User: The target is an acetyltransferase from Pectobacterium: MIRQNSATAEDIACHLRACDDAFVRALEQRVEIAAYADKIARLAHCIEGWKNERLVGLVASYFNAQTKIAFITNVSVLTEAQGVGSGGILLEQCITKMQTLGAIEIRLEVEESNQVARGFYLKHAFIQSEISGNILQMTRHCETRT
The starting design is a 66-residue minibinder: MKLLRISRVKGTYKGKPADVEVFFFEPNKVRVEVDGKEILPAVPVWSKRELIALVNSLDLQVDSLN

This is the structural model for those sequences.
Amino acid sequence: MIRQNSATAEDIACHLRACDDAFVRALEQRVEIAAYADKIARLAHCIEGWKNERLVGLVASYFNAQTKIAFITNVSVLTEAQGVGSGGILLEQCITKMQTLGAIEIRLEVEESNQVARGFYLKHAFIQSEISGNILQMTRHCETRT
Amino acid sequence: MKLLRISRVKGTYKGKPADVEVFFFEPNKVRVEVDGKEILPAVPVWSKRELIALVNSLDLQVDSLN
């Protein structure tokens, strides 16, 4: 089941703490997970994968209506998120949502060393655009009709 | 939580020129005011690009923060 902006801060925090990946481990080193989850619940566009009333996948983004640039701040899935909760399905729904809002460009950041995530984003038409230290910005350009 | 610095920059808010104050707190939290009014309470941020993307999603336009 895919939902939008229905997860509470606590649902998101529980989801993030259950993820065992490099992004969440790096996040815990810089920020408090509960506060980060609350920020997402309050301020982000969320595409959510649900299984048995458990949040098993999350893609969170911000949209600048003036520049038409979207920024994906979080992509996370649990291994049990098969089908509708998978990262690729949620990411494409996020991209579609941002395009519906008028996005001409979608950006994200990934650690340069994270080859798995970089490969995943390349499959979804993101390309490398900038690097700052060990953080790579990747960008997907959106085609607009007319 | 400990205030580290305040960055003052020019931007636009809801399409009009605005004075932006960004309050940086330890650890990695940021509060934002526009023309003296809080538009973002103190929240954690992952990176400078995320912070800019977040505040710009709230009808604020800034290019960089120092």
């Amino acid at each position: 089941m895919i939902r939008q902006n229905s997860a509470t801060a606590e649902d998101i925090a529980c989801h993030l703490r259950a993820c065992d990946d490099a992004f969440v481990r790096a996040l815990e080193q810089r920020v408090e997970i509960a506060a980060y989850a609350d920020k997402i619940a309050r301020l982000a566009h969320c595409i959510e994968g649900w299984k048995n009333e458990r949040l098993v996948g999350l893609v969170a983004s911000y949209f600048n209506a003036q520049t038409k640039i979207a920024f994906i701040t979080n992509v996370s899935v649990l291994t049990e998120a098969q089908g509708v909760g998978s990262g690729g399905i949620l990411l494409e729904q996020c991209i579609t949502k941002m395009q519906t809002l008028g996005a001409i460009e979608i950006r994200l950041e990934v650690e340069e060393s994270n080859q798995v995530a970089r490969g995943f984003y390349l499959k979804h038409a993101f390309i490398q655009s900038e690097i700052s230290g060990n953080i790579l910005q990747m960008t997907r350009h959106c085609e607009t009709r007319t | 939580m400990k205030l580290l610095r305040i960055s003052r920059v020019k931007g636009t808010y809801k399409g009009k020129p605005a004075d932006v104050e960004v309050f940086f707190f330890e650890p990695n939290k940021v509060r934002v005011e526009v023309d003296g009014k809080e538009i973002l309470p103190a929240v954690p941020v992952w990176s400078k690009r995320e912070l800019i993307a977040l505040v710009n999603s709230l009808d604020l336009q800034v290019d960089s923060l120092n």
Where do they meet?

Reply: The binder's first helix and nearby loops cover the target's helical residues Arg30, Tyr36 and Lys39 and its strand residues Tyr62, Phe71 and Glu109. All structures and outcomes here are predictions, with no measurements behind them. Each candidate carries swaps in the binder and is compared with the parent, the best design so far.

User: Glu50 forms a salt bridge with target Lys39, hydrogen-bonds to Thr73 and touches Phe71. Does binding rise after Glu50 to Arg?

Reply: No, predicted binding falls sharply, and no reliable pose emerges. Arginine probably turns the attraction to target Lys39 into repulsion.

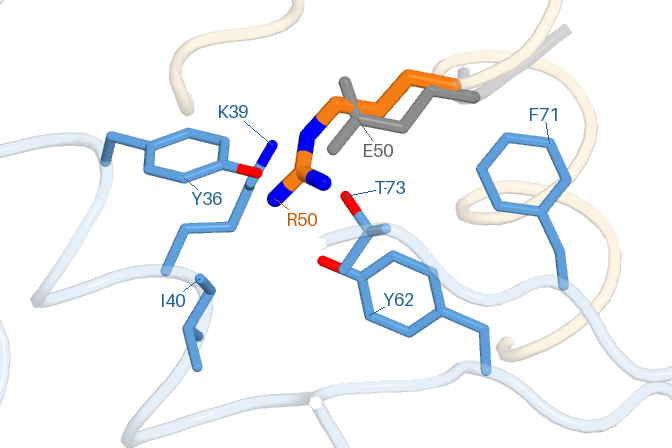
Glu50 to Arg, overlaid on the parent's pose near target Lys39 and Thr73, with the old side chain gray, the new one orange and target residues blue. In every panel, a dashed line is a polar contact in that particular model; the discussion ignores those that don't recur across predictions.

User: Pro44 rests against target Val31, Ala35 and Tyr36, and Ser47 hydrogen-bonds to target Glu109. Can Pro44 to Val with Ser47 to Phe be regarded as beneficial?

Reply: No, the pair is predicted to be very detrimental. The binder has no dependable placement, and neither swap can be blamed alone.

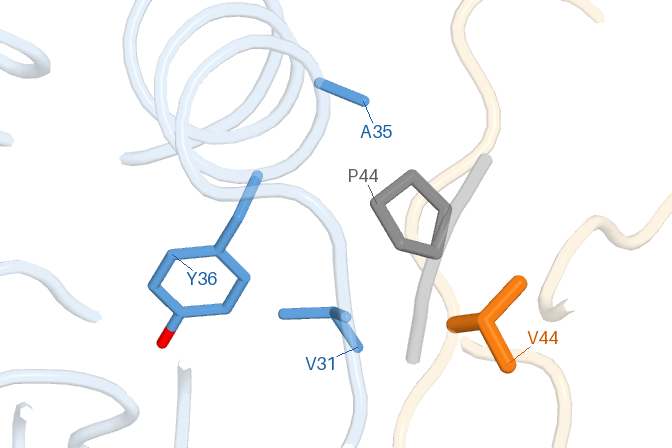
Pro44 to Val, overlaid on the parent's pose beside target Val31, Ala35 and Tyr36.

User: Would Pro44 to Ala alone, against that same patch, be a gain or a loss?

Reply: A predicted loss. Alanine keeps the backbone hydrogen bond to target Lys39 and still touches Val31 and Ala35, but misses Tyr36. Proline's ring likely supplies both packing and loop rigidity.

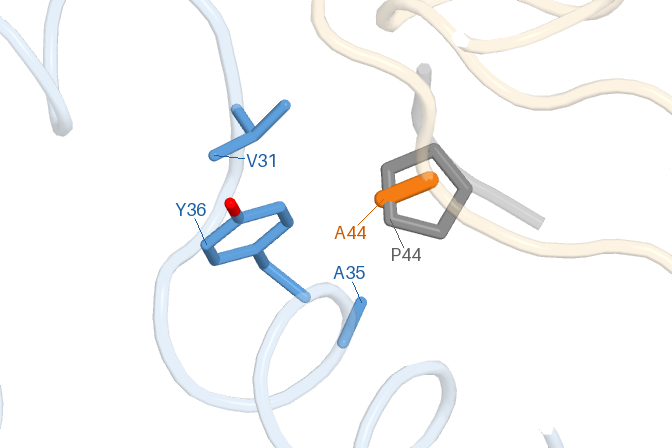
Pro44 to Ala beside target Val31, Ala35 and Tyr36.

User: Pro27 makes no lasting contact with the target. Does binding rise after Pro27 to Lys?

Reply: Yes, predicted binding rises greatly, and this becomes the parent. Lys27 lies against target Glu32 and forms a salt bridge with it, the likely source of the gain. Binder Asn56 also picks up a hydrogen bond to target Asn64.

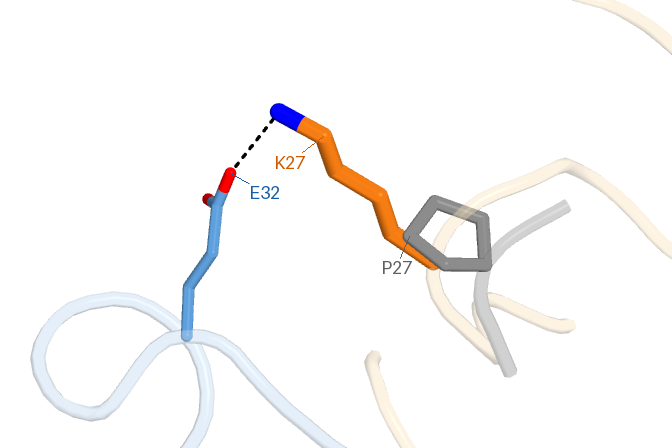
Pro27 to Lys beside target Glu32.

User: Lys29 also pairs with target Glu32, while Leu54 sits against target Leu43 and Tyr62. Is Lys29 to Gln with Leu54 to Phe beneficial?

Reply: No, it is computed to be strongly detrimental. Gln29 only grazes target Glu32, Phe54 keeps leucine's partners and adds target Lys39, and binder Asn56 loses its hydrogen bond. The missing charge or the bulkier ring could be responsible.

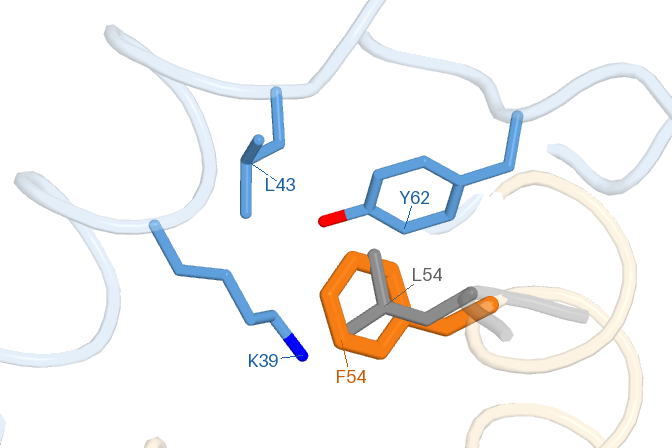
Leu54 to Phe among target Lys39, Leu43 and Tyr62.

User: Val45, in a loop, just brushes target Val31 and Lys39. Would Val45 to Arg be a gain or a loss?

Reply: A large predicted loss, leaving no trustworthy pose. A long, positive side chain may fit poorly so near target Lys39.

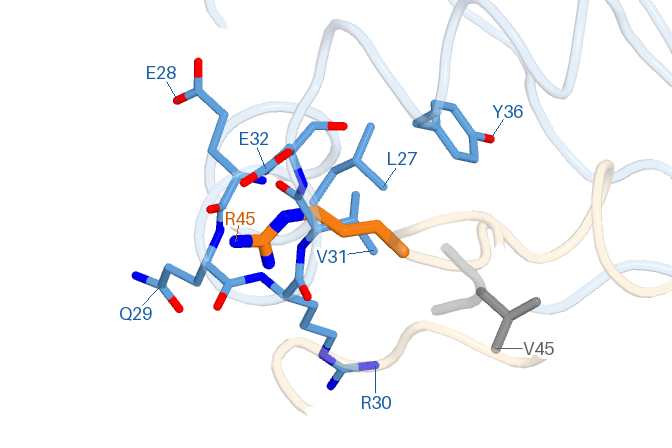
Val45 to Arg, overlaid on the parent's pose near target Arg30, Val31 and Tyr36.

User: Trp46 touches target Leu27, Tyr36, Phe71, Thr73 and Glu109, and hydrogen-bonds to Tyr36 and, through its backbone, Arg30. Does binding rise after Trp46 to Ile plus Lys29 to Tyr, which replaces a partner of target Glu32?

Reply: Yes, modelled binding rises, and both swaps enter the parent. Ile46 nestles against target Val31 and Tyr36, while Tyr29 hydrogen-bonds to target Glu32 and lies against it and Ala35. Binder Arg49 and Glu50 gain packing as Asn56 and Ser57 lose contacts. The interface may settle better overall, but neither swap earns sole credit.

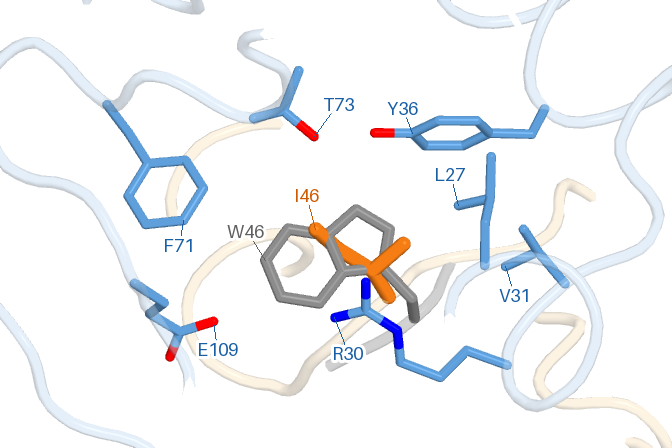
Trp46 to Ile among target Leu27, Val31, Tyr36 and Phe71.

User: Arg49, on the helix, forms salt bridges with target Glu109 and Glu130, hydrogen-bonds to Gln137 and touches Phe71. Can Arg49 to Gln be considered beneficial?

Reply: No, it is predicted to be inconsequential, so Arg49 stays. Glutamine retains only the packing against target Phe71 and Glu109. Perhaps the salt bridges barely repay the cost of taking their charges out of water.

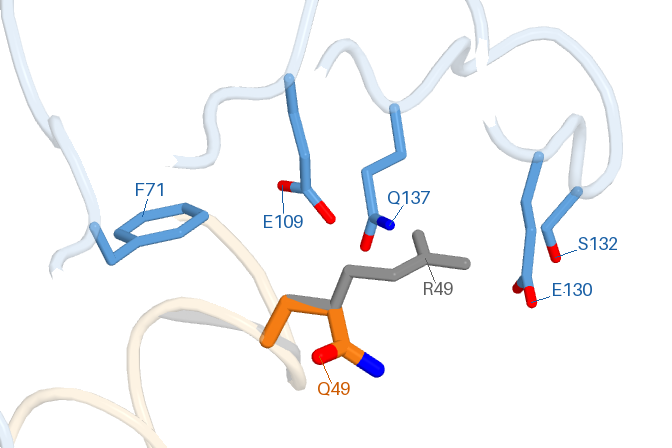
Arg49 to Gln near target Phe71, Glu109, Glu130 and Gln137.

User: Ser57 lightly touches target Tyr62 and Phe63. Is Ser57 to Gln a gain or a loss?

Reply: A heavy loss in the prediction, with the binder's placement uncertain. This helix position may have room only for a small side chain.

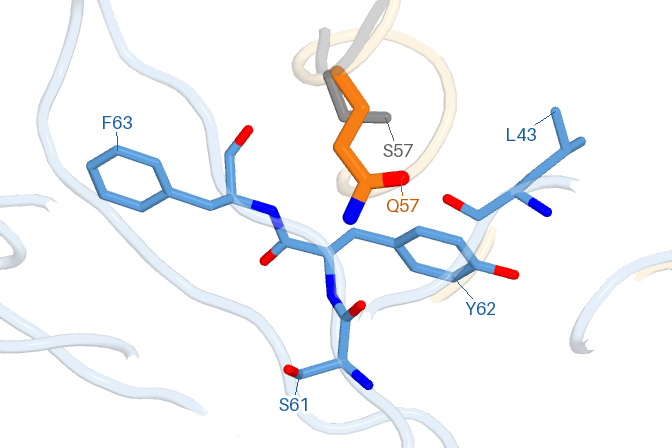
Ser57 to Gln, overlaid on the parent's pose near target Tyr62 and Phe63.

User: Tyr29 contacts target Glu32 and Ala35, and Ala53 leans on target Phe71. Does binding rise after Tyr29 to Asp with Ala53 to Leu?

Reply: No, it is expected to fall steeply, and no convincing pose remains. Aspartate could repel target Glu32 and leucine could crowd Phe71, but the effects cannot be separated.

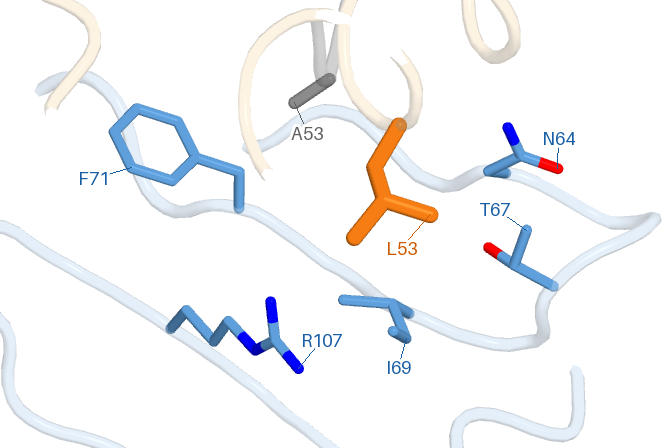
Ala53 to Leu near target Asn64, Ile69 and Phe71.

User: Asn56 rests on target Asn64. Is Asn56 to Gly beneficial?

Reply: Yes, it is predicted to be beneficial, and the parent now carries it. Gly56 only skims target Phe63 and Asn64, while binder Lys27 regains packing against target Glu32. The local contacts do not explain the gain, and glycine usually destabilizes a helix.

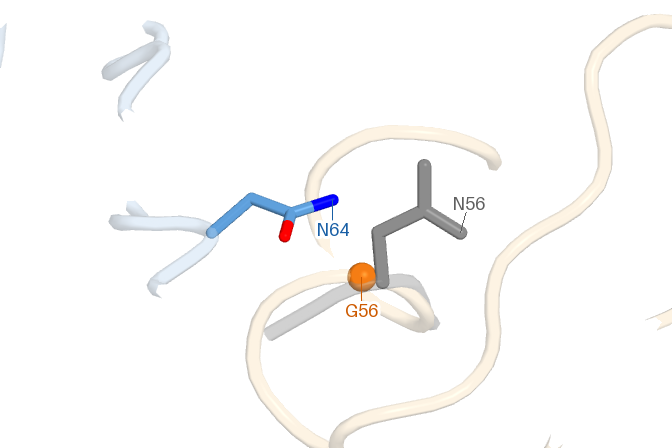
Asn56 to Gly beside target Asn64.

User: Pro44 still covers target Val31, Ala35 and Tyr36, and Gly56 makes little contact. Would Pro44 to Val with Gly56 to Asn be a gain or a loss?

Reply: A large computed loss. Val44 keeps proline's contacts and Asn56 returns to target Asn64, but binder Lys27 and Tyr29 lose packing against target Glu32. Restoring asparagine undoes a more moderate gain, so valine probably adds a cost of its own.

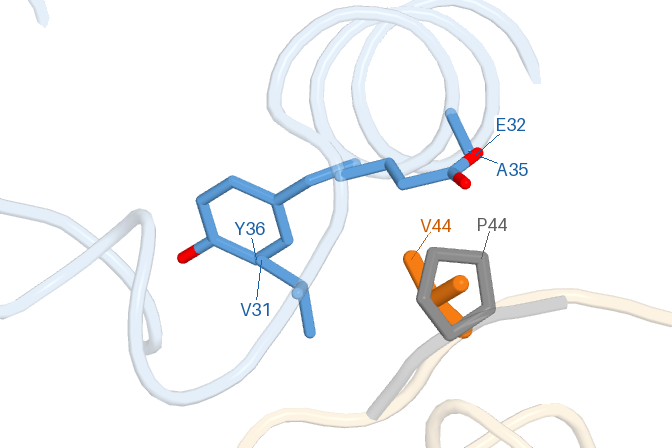
Pro44 to Val near target Val31, Glu32, Ala35 and Tyr36.

User: Ile46 sits against target Val31 and Tyr36. Does binding rise after Ile46 to Thr?

Reply: No, predicted binding stays about flat, and Ile46 remains. Threonine keeps target Tyr36 and trades Val31 for Arg30, so its similar branched shape seems sufficient.

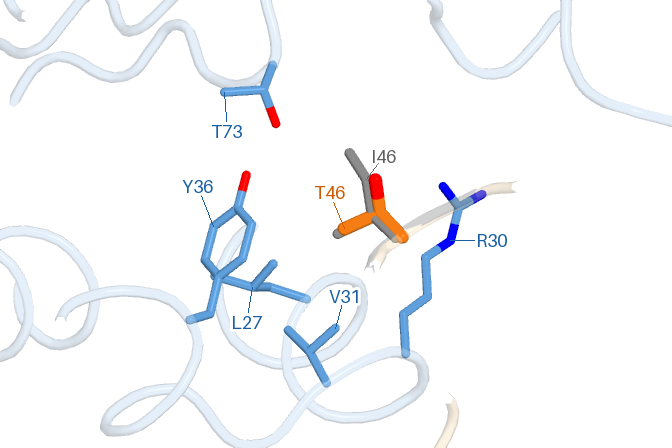
Ile46 to Thr near target Arg30, Val31 and Tyr36.

User: Ser47 hydrogen-bonds to target Glu109. Can Ser47 to Asn be regarded as beneficial?

Reply: No, it is modelled as inconsequential, so serine stays. Asparagine preserves that bond, which may be all this position needs. Nearby, binder Ala53 gains some packing while Arg49 and Glu50 lose some.

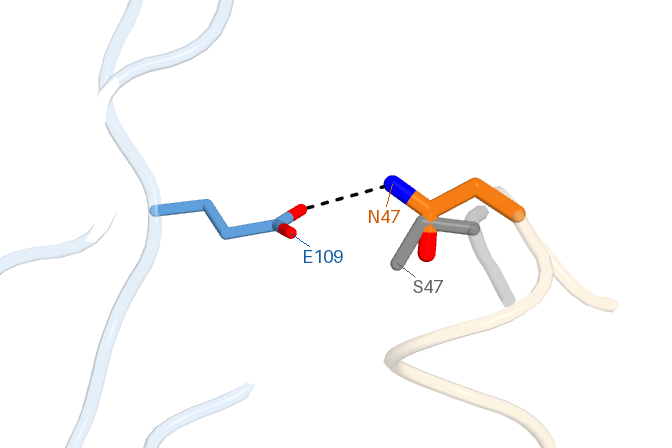
Ser47 to Asn beside target Glu109.

User: Asp59, in a loop, hardly reaches target Gln66. Would Asp59 to Leu be a gain or a loss?

Reply: A severe predicted loss, without a reliable pose. So faint a contact does not explain it, though the loop may need a polar residue to hold its shape.

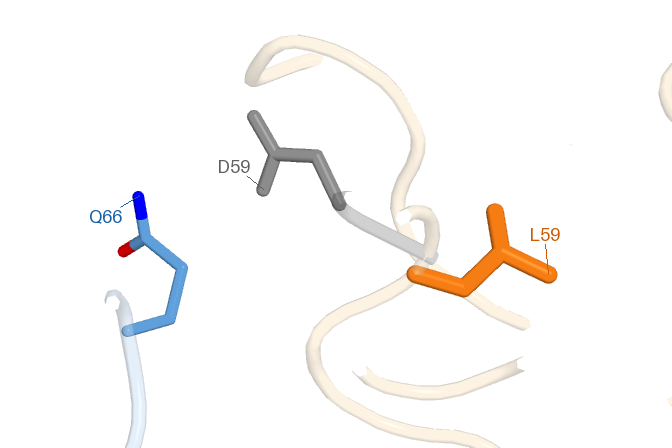
Asp59 to Leu, overlaid on the parent's pose near target Gln66.

User: Lys27 pairs with target Glu32, and Glu50 with target Lys39. Does binding rise after Lys27 to Ala with Glu50 to Ala?

Reply: No, computed binding falls sharply, and the binder cannot be placed with confidence. Removing both salt bridges is the likely cause, though each one's share is unknown.

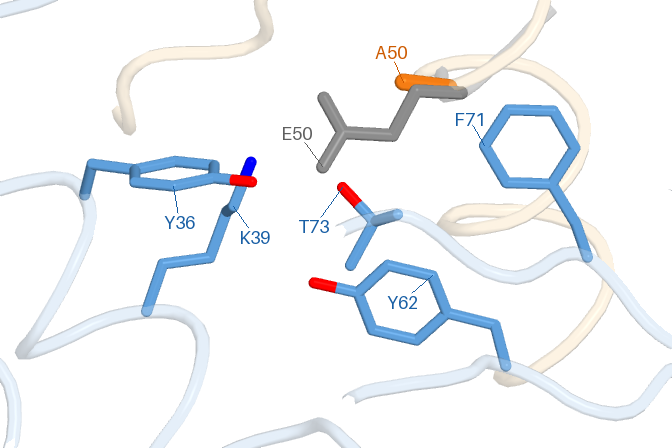
Glu50 to Ala, overlaid on the parent's pose near target Lys39, Tyr62 and Thr73.

User: Is Lys27 to Tyr alone, facing target Glu32, beneficial?

Reply: No, it is predicted to be highly detrimental, with no settled pose. Like proline, tyrosine cannot form the salt bridge, which suggests that positive charge matters here.

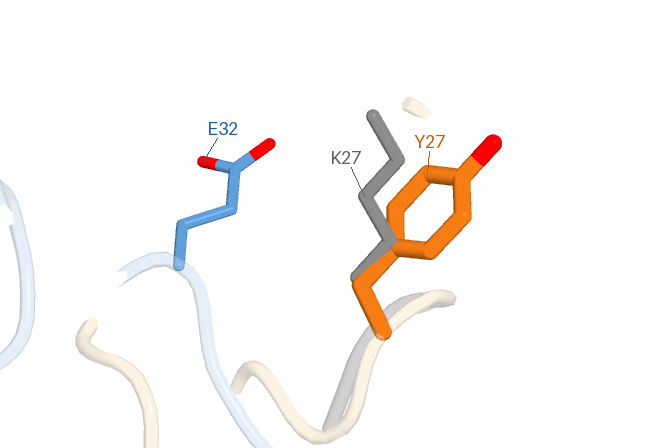
Lys27 to Tyr, overlaid on the parent's pose beside target Glu32.

User: With Tyr29 on target Glu32 and Ala35, and Ala53 on target Phe71, would Tyr29 to Ser plus Ala53 to Trp be a gain or a loss?

Reply: A large modelled loss. Ser29 loses steady contact, while Trp53 reaches target Ile69, Phe71 and Arg107. Losing the tyrosine, wedging in the tryptophan or both could outweigh the added contacts.

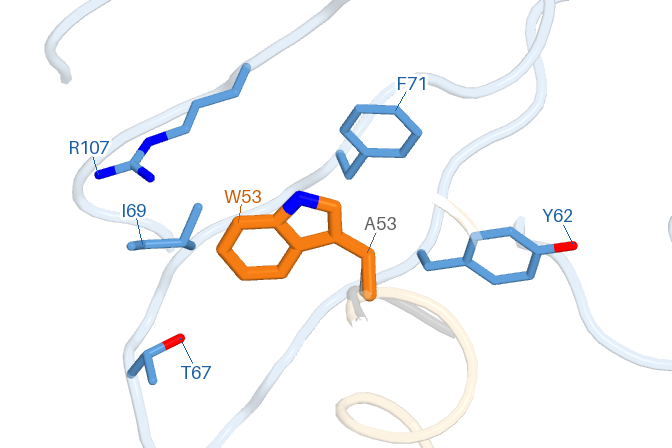
Ala53 to Trp among target Ile69, Phe71 and Arg107.

User: Asn28 hydrogen-bonds to the backbone of target Arg30, and Asp59 grazes target Gln66. Does binding rise after Asn28 to Gly with Asp59 to Asn?

Reply: No, predicted binding falls a long way. Neither new residue holds a contact, and binder Lys27 and Tyr29 lose packing against target Glu32. Glycine may loosen that strand, but the swap at 59 could also contribute.

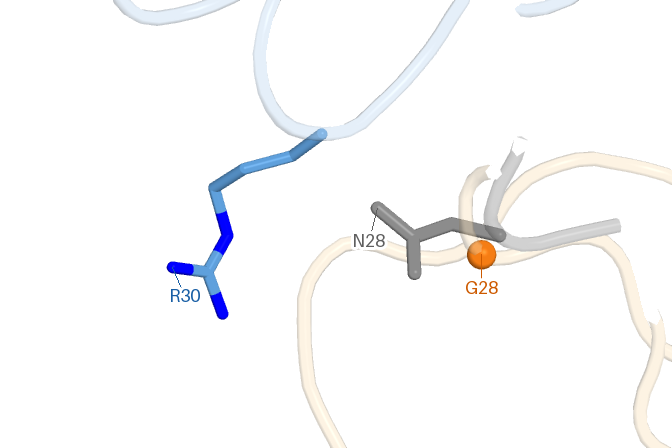
Asn28 to Gly beside target Arg30.

User: Which design ranks best overall?

Reply: The one carrying Pro27 to Lys, Lys29 to Tyr, Trp46 to Ile and Asn56 to Gly. Its interface is confidently modelled, and its predicted binding is far better than the starting design's.
Its sequence is: MKLLRISRVKGTYKGKPADVEVFFFEKNYVRVEVDGKEILPAVPVISKRELIALVGSLDLQVDSLN

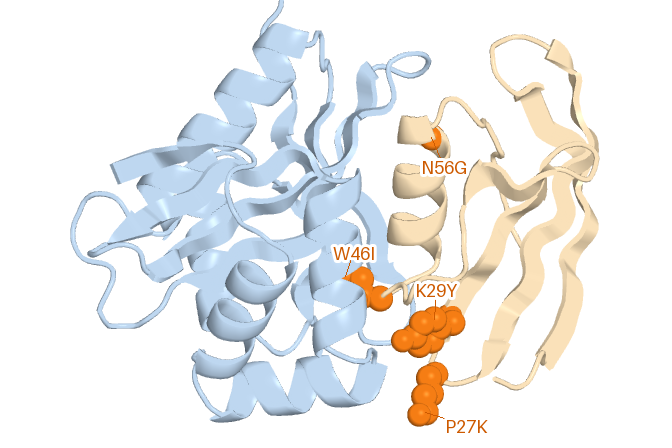
The whole final complex, with the target pale blue, the binder pale orange and side chains that differ from the start as orange spheres.

User: What does this target want from a binder?

Reply: The predictions favor matched charges, with lysine at binder position 27 for target Glu32 and glutamate at 50 for target Lys39. They also favor proline at 44 against target Val31, Ala35 and Tyr36. The binder's hydrogen-bonding Asn28 and Tyr29, small Ala53 and aliphatic Leu54 look worth keeping, though that evidence comes from paired swaps.

There is more freedom elsewhere in the binder: isoleucine or threonine suits 46, serine or asparagine suits 47, and arginine or glutamine suits 49. Further along the helix, the predictions prefer small residues, glycine at 56 and serine at 57. They disfavor arginine at 45 or 50, tyrosine at 27, glutamine at 57 and leucine at 59, so even a position with little target contact may not be free to change.